Mutating a helical minibinder against a Nonomuraea HU protein

A site built from aromatic and aliphatic side chains, with lysines and arginines around its rim, poses a double problem: a binder must cover an uneven, oily surface while accommodating the charges beside it. The target here was such a protein, an HU family DNA-binding protein from Nonomuraea, and the binder was a 63-residue miniprotein with two helices. All structures and binding outcomes below were computed, and none was measured.

Target sequence: MTQKTKRTKADVAAALSMPTTTLNALLDYIKAEVAAGNEVQFKGFGTFKPILSAARDVRVPSTEETVRAEAKFRPKFDAGTGFKAAVAELAP

Starting binder sequence: HENESSPAGRAALLRRAERIAIFSILTLEFLEDAPDDKDTIKNKEFARDALNIAIDVIKRLKS

Each design added mutations to the parent, meaning the best binder so far. Mutations always refer to the binder.

Relative to the starting parent, F23I/T27V/D37E made the binder a better predicted binder of the target. In helix 1, I23 kept the contacts of F23 with target F42, F45 and F83 but gave up G46, F48 and F77. V27, with a methyl in place of the threonine hydroxyl, reached target F48 as well as F77, a sensible match for aromatic surroundings. In the loop, the longer E37 formed a salt bridge with target R74, where D37 had made no steady contact. Any of these could have contributed, and all three were carried forward.

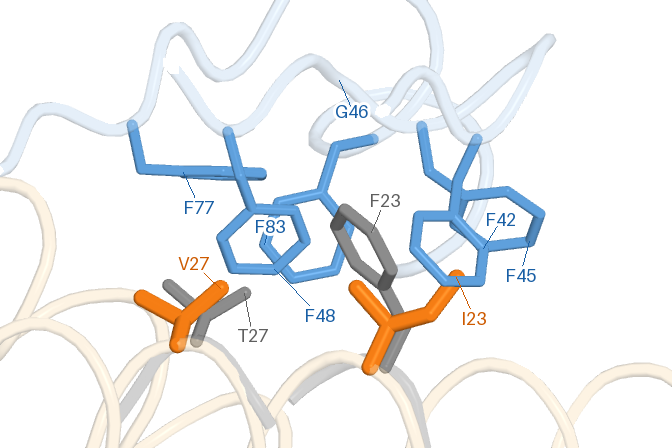
F23I and T27V by target F42, F45, F48, F77 and F83, with old side chains gray, new ones orange and target residues blue. Here and below, any dashes link polar atoms that lie close in one sampled model; the discussion ignores those that don't recur across predictions.

In this model, L26I/F46L/R48Q appeared to leave the binder worse at binding the target. Binder I26 no longer reached target I30. In helix 2, the smaller L46 lost target V87, and Q48 lost the hydrogen bond that arginine had made to the backbone of target R7. With both helices shedding contacts, no single mutation could be blamed. The parent was kept.

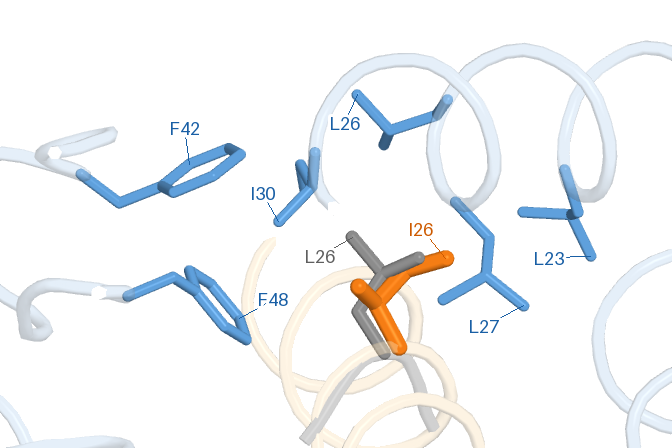
L26I among target L23, L26, L27, I30, F42 and F48.

Modeling suggested that, upon L13I/V57T, the binder retained its affinity for the target. Position 13 in helix 1 and position 57 in helix 2 only grazed target L90, before and after. Such peripheral sites evidently tolerated a change of branching or a hydroxyl, and the parent stayed.

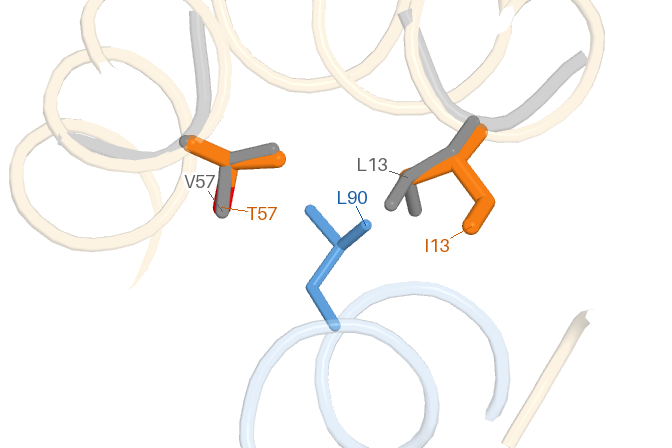
L13I and V57T beside target L90.

Against the target, the A21H/E45A variant was predicted to perform far worse than the parent, and it could not be placed with confidence. A21 in helix 1 had lightly touched target V12 and L16, while E45 in helix 2 had no steady partner. A bulky, polar imidazole may not have fitted where a methyl had been, although the loss of E45 could also have mattered.

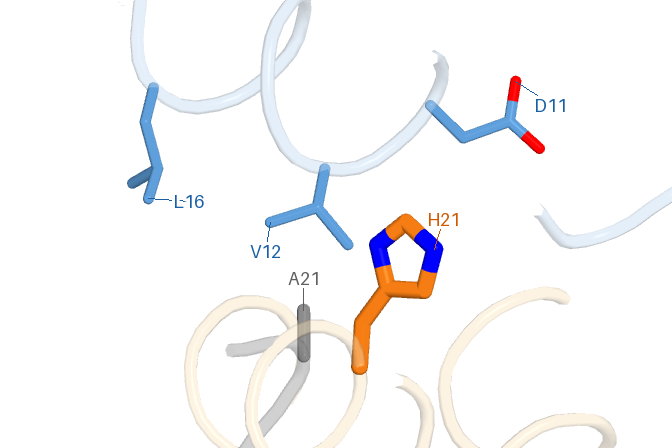
A21H near target D11, V12 and L16.

What E45M/A54K did, basically, was reduce predicted binding. Binder position 45 still had no steady contact. K54 in helix 2 brushed target A86 and L90, while binder A17 lost target L90 and binder I20 lost both V87 and L90. A long, charged side chain may have disturbed the way helix 1 met this nonpolar patch. The design was dropped.

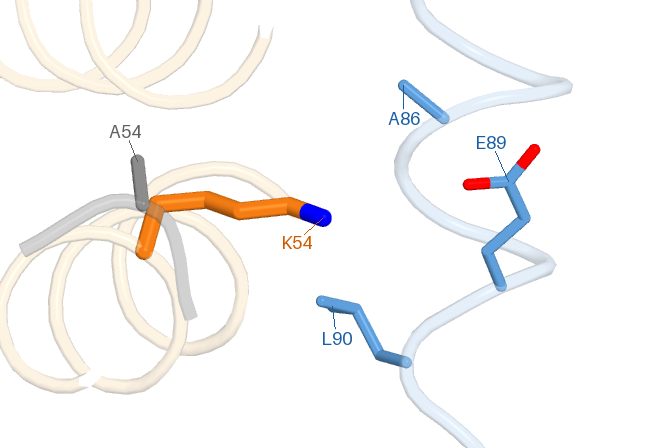
A54K near target A86, E89 and L90.

Introduced into the parent, R16E/D49I produced no net change in predicted binding. R16 in helix 1 had made only glancing contact with target E89 and L90, whereas E16 rested against L90. In helix 2, I49 gave up the aspartate's salt bridge to target K4. Either the changes offset each other or neither original charge mattered much. Neither mutation was kept.

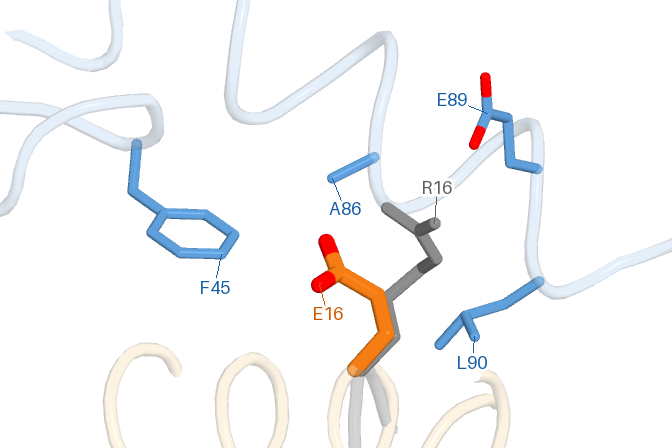
R16E near target F45, A86, E89 and L90.

Compared with the parent, S24E/R48F gave a much poorer predicted binder, with no reliable bound arrangement. The small S24 in helix 1 had just touched target F83, so glutamate probably brought bulk and charge into a nonpolar space. Phenylalanine at 48 could not supply the hydrogen bond to the target R7 backbone. Both replacements of R48 had now appeared in weaker designs, though never alone.

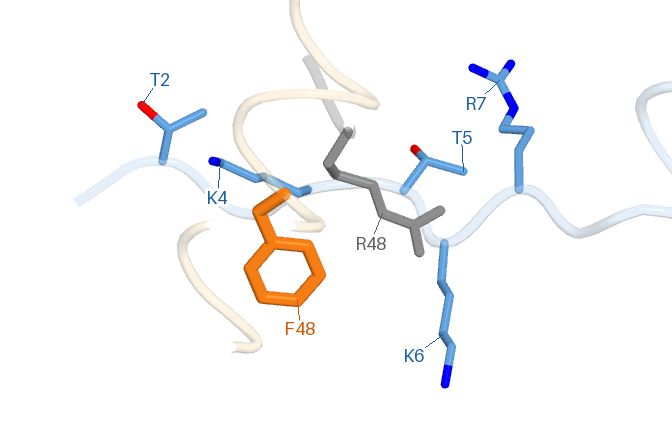
R48F, laid onto the parent's pose, near target T2, K4, T5, K6 and R7.

E29D/L31T/A50W appeared in the model to leave the binder far worse at binding. In helix 1, D29 preserved the salt bridge to target K9, but the short, polar T31 lost leucine's contacts with target P75 and K76. W50 in helix 2 added target F83 to its contact with V87, yet binder F46 lost F83 and binder A34 lost P75. The indole may have displaced its neighbors while the threonine left a gap.

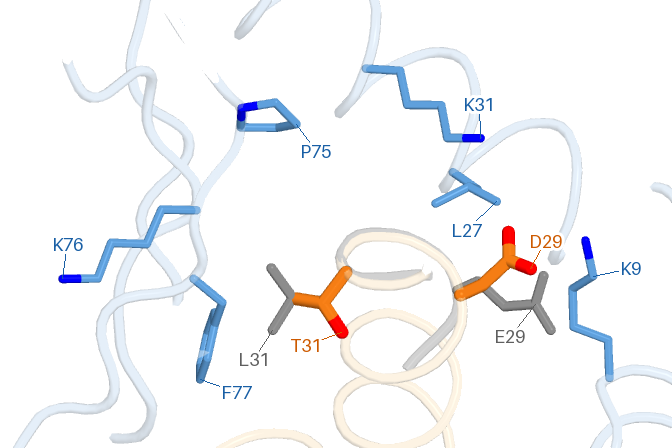
E29D and L31T near target K9, L27, K31, P75, K76 and F77.

Upon R16L/I20V, modeling suggested, the binder gained affinity for the target. Where arginine had made little contact, binder L16 lay against target A86, E89 and L90. One helical turn away, V20 kept target A86 and L90 but relinquished F45 and V87. Leucine plausibly suited this largely nonpolar stretch, and the smaller valine may have made room for it. The pair was carried forward in the new parent.

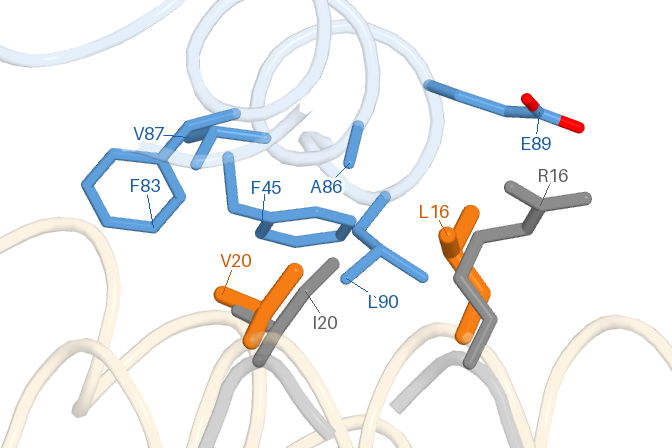
I20V and R16L near target F45, F83, A86, V87, E89 and L90.

The V20F/L26V/V27I variant was predicted to perform far worse than the parent. F20 spread onto target F45, F83 and V87, and I27 also reached F83, but binder V26 lost target L27 and I30. Nearby, binder L16, A17 and I23 lost target A86, L90 and F83, respectively. Larger side chains seemed to gain contacts at their neighbors' expense. As with L26I, a β-branched residue at 26 also failed to reach target I30.

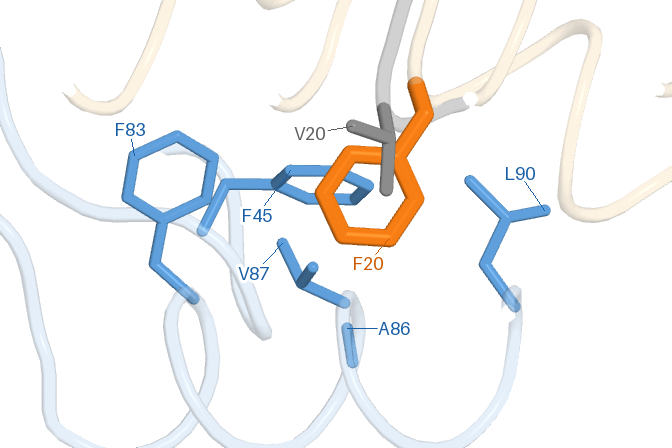
V20F among target F45, F83, A86, V87 and L90.

The effect of L16F/I22V was to reduce predicted binding. Binder F16 touched the same target residues as leucine had, A86, E89 and L90, while its neighbor V20 shifted from target A86 to F45. Binder V22 traded target L16 for L23. These rearrangements did not clearly explain the loss, and the parent stood.

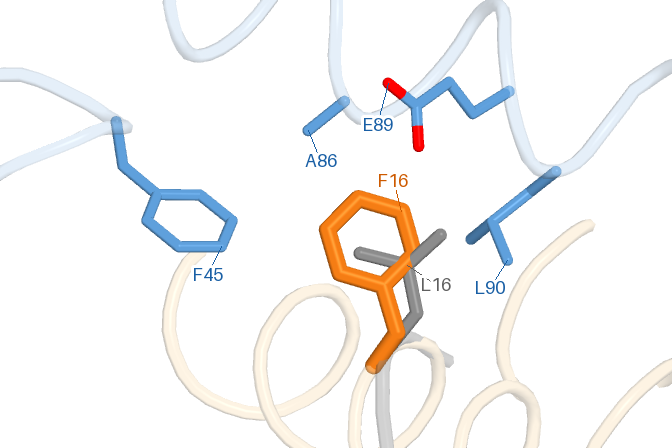
L16F near target F45, A86, E89 and L90.

When introduced into the parent, A21S/L31M produced a loss in predicted binding. S21 skimmed target V12 and L16 just as alanine had. M31 moved from target P75 to K76, and the binder's loop loosened its hold: A34 lost target P75, and E37 lost R74, as did D39 just beyond it. Leucine at 31 may have helped seat this region, although the serine's share was not separated.

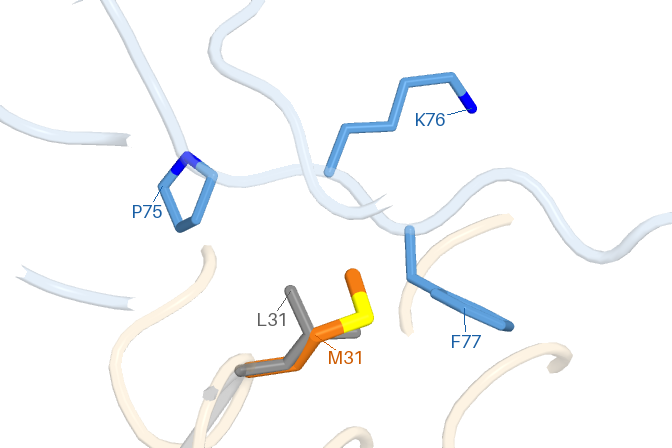
L31M beside target P75, K76 and F77.

Relative to the parent, E2L/V57A improved the design as a predicted binder. In the binder's N-terminal tail, E2 had lain at the edge of target E89, a like charge. L2 rested against that glutamate and hydrogen-bonded to it through the backbone. A57 kept valine's contact with target L90. Relief of charge repulsion was a plausible explanation, though neither mutation was tried alone. Both were carried forward.

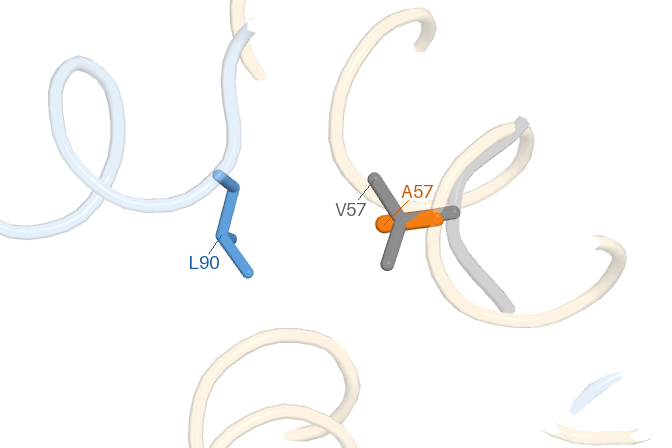
V57A beside target L90.

In this model, N3D/S5N appeared to leave the binder no better or worse at binding. Neither tail position had a steady target contact before or after, so these polar swaps probably faced solvent. A new hydrogen bond from binder H1 to target E89 brought no evident benefit, and the parent was retained.

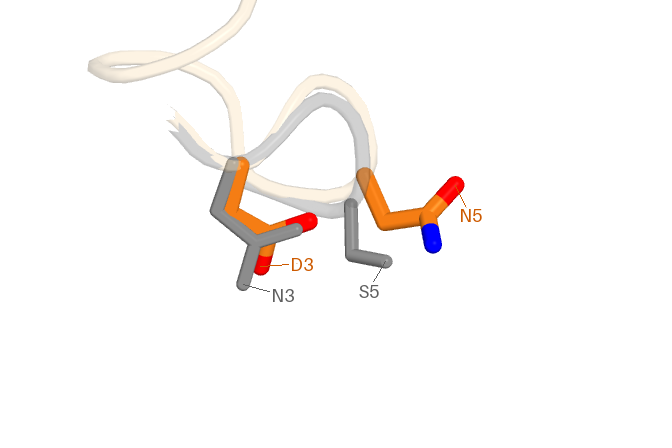
N3D and S5N, with no target residue close enough to be drawn.

Modeling suggested that E37Q/R60K left the binder's affinity about where it had been. Q37 lay against target R74 as glutamate had, and K60 in helix 2 lost only a marginal contact with target L90. The charge at 37 therefore seemed dispensable in this parent, despite the salt bridge seen earlier. Neither mutation was adopted.

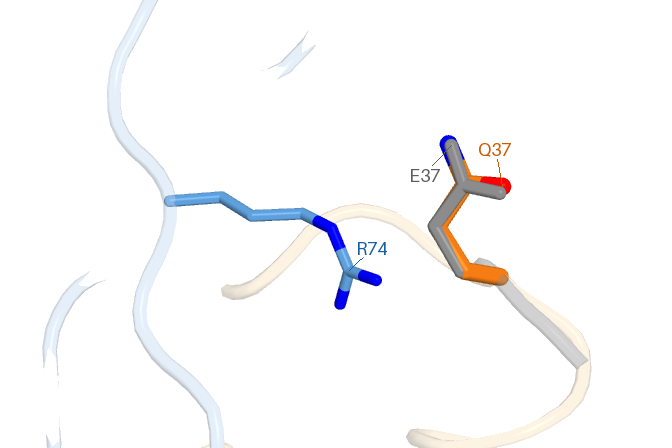
E37Q beside target R74.

Against the target, the E18H/I25E/K59A variant was predicted to perform far worse than the parent, and no trustworthy pose emerged. In helix 1, E18 had touched target L16, and I25 had fitted against target T8, K9 and V12. K59 in helix 2 had sat near the like charge of target R7. Putting a carboxylate into the isoleucine's place was the likeliest cause, but the other mutations could not be cleared.

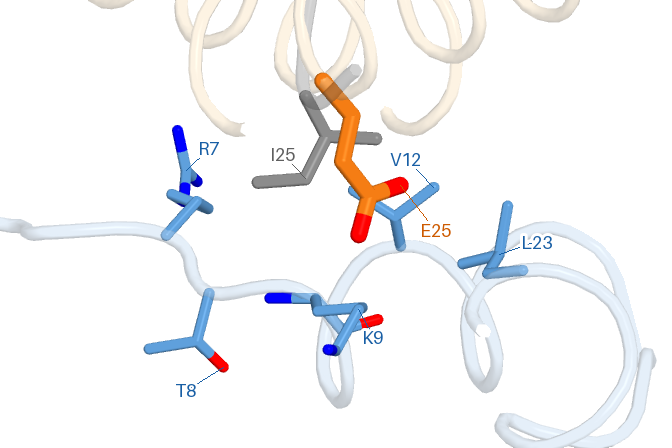
I25E, laid onto the parent's pose, near target R7, T8, K9, V12 and L23.

The best design overall therefore carried E2L/R16L/I20V/F23I/T27V/D37E/V57A. Its predicted binding was far better than that of the starting design, and its interface was modeled with confidence.

Final binder sequence: HLNESSPAGRAALLRLAERVAIISILVLEFLEDAPDEKDTIKNKEFARDALNIAIDAIKRLKS

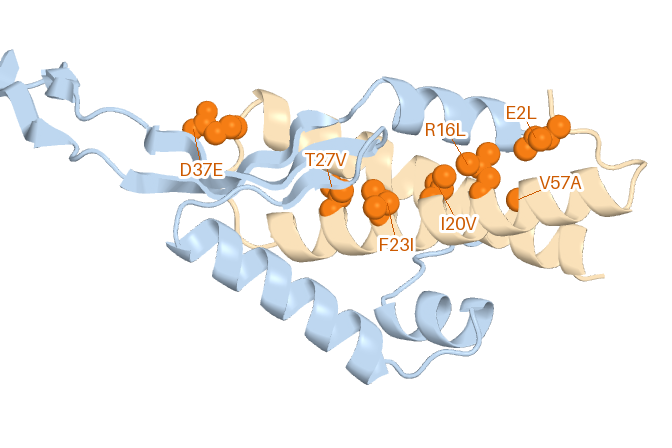
The whole final complex, with the target pale blue, the binder pale orange and side chains that differ from the start as orange spheres.

For this target, the predictions favored closely fitted nonpolar side chains along helix 1. Binder I23 and V27 met the target's phenylalanine cluster, L26 reached target L27 and I30, I25 covered target V12, and the aromatic F30 spanned target I30, V34, F48 and P75. Leucine at 31 held target P75, while leucine at 16 and valine at 20 met the helix bearing target L90. From helix 2, binder F46 and A50 covered target F83 and V87.

At the rim, the favored design used polar groups: binder E29 paired with target K9, D39 with R74 and K76, and D56 with R7, while binder N43 and R48 hydrogen-bonded to the target backbone. A nonpolar residue was favored over glutamate at binder position 2, and positions 3, 5, 13, 37, 57 and 60 tolerated modest substitutions.

Because mutations came in groups, the warnings remain inferences. The predictions argued against aromatic bulk at binder positions 16, 20, 21 and 50, charge at 24, 25 and 54, β-branching at 26, and replacement of L31 or R48. They favored side chains that filled the available space while leaving their neighbors' contacts intact.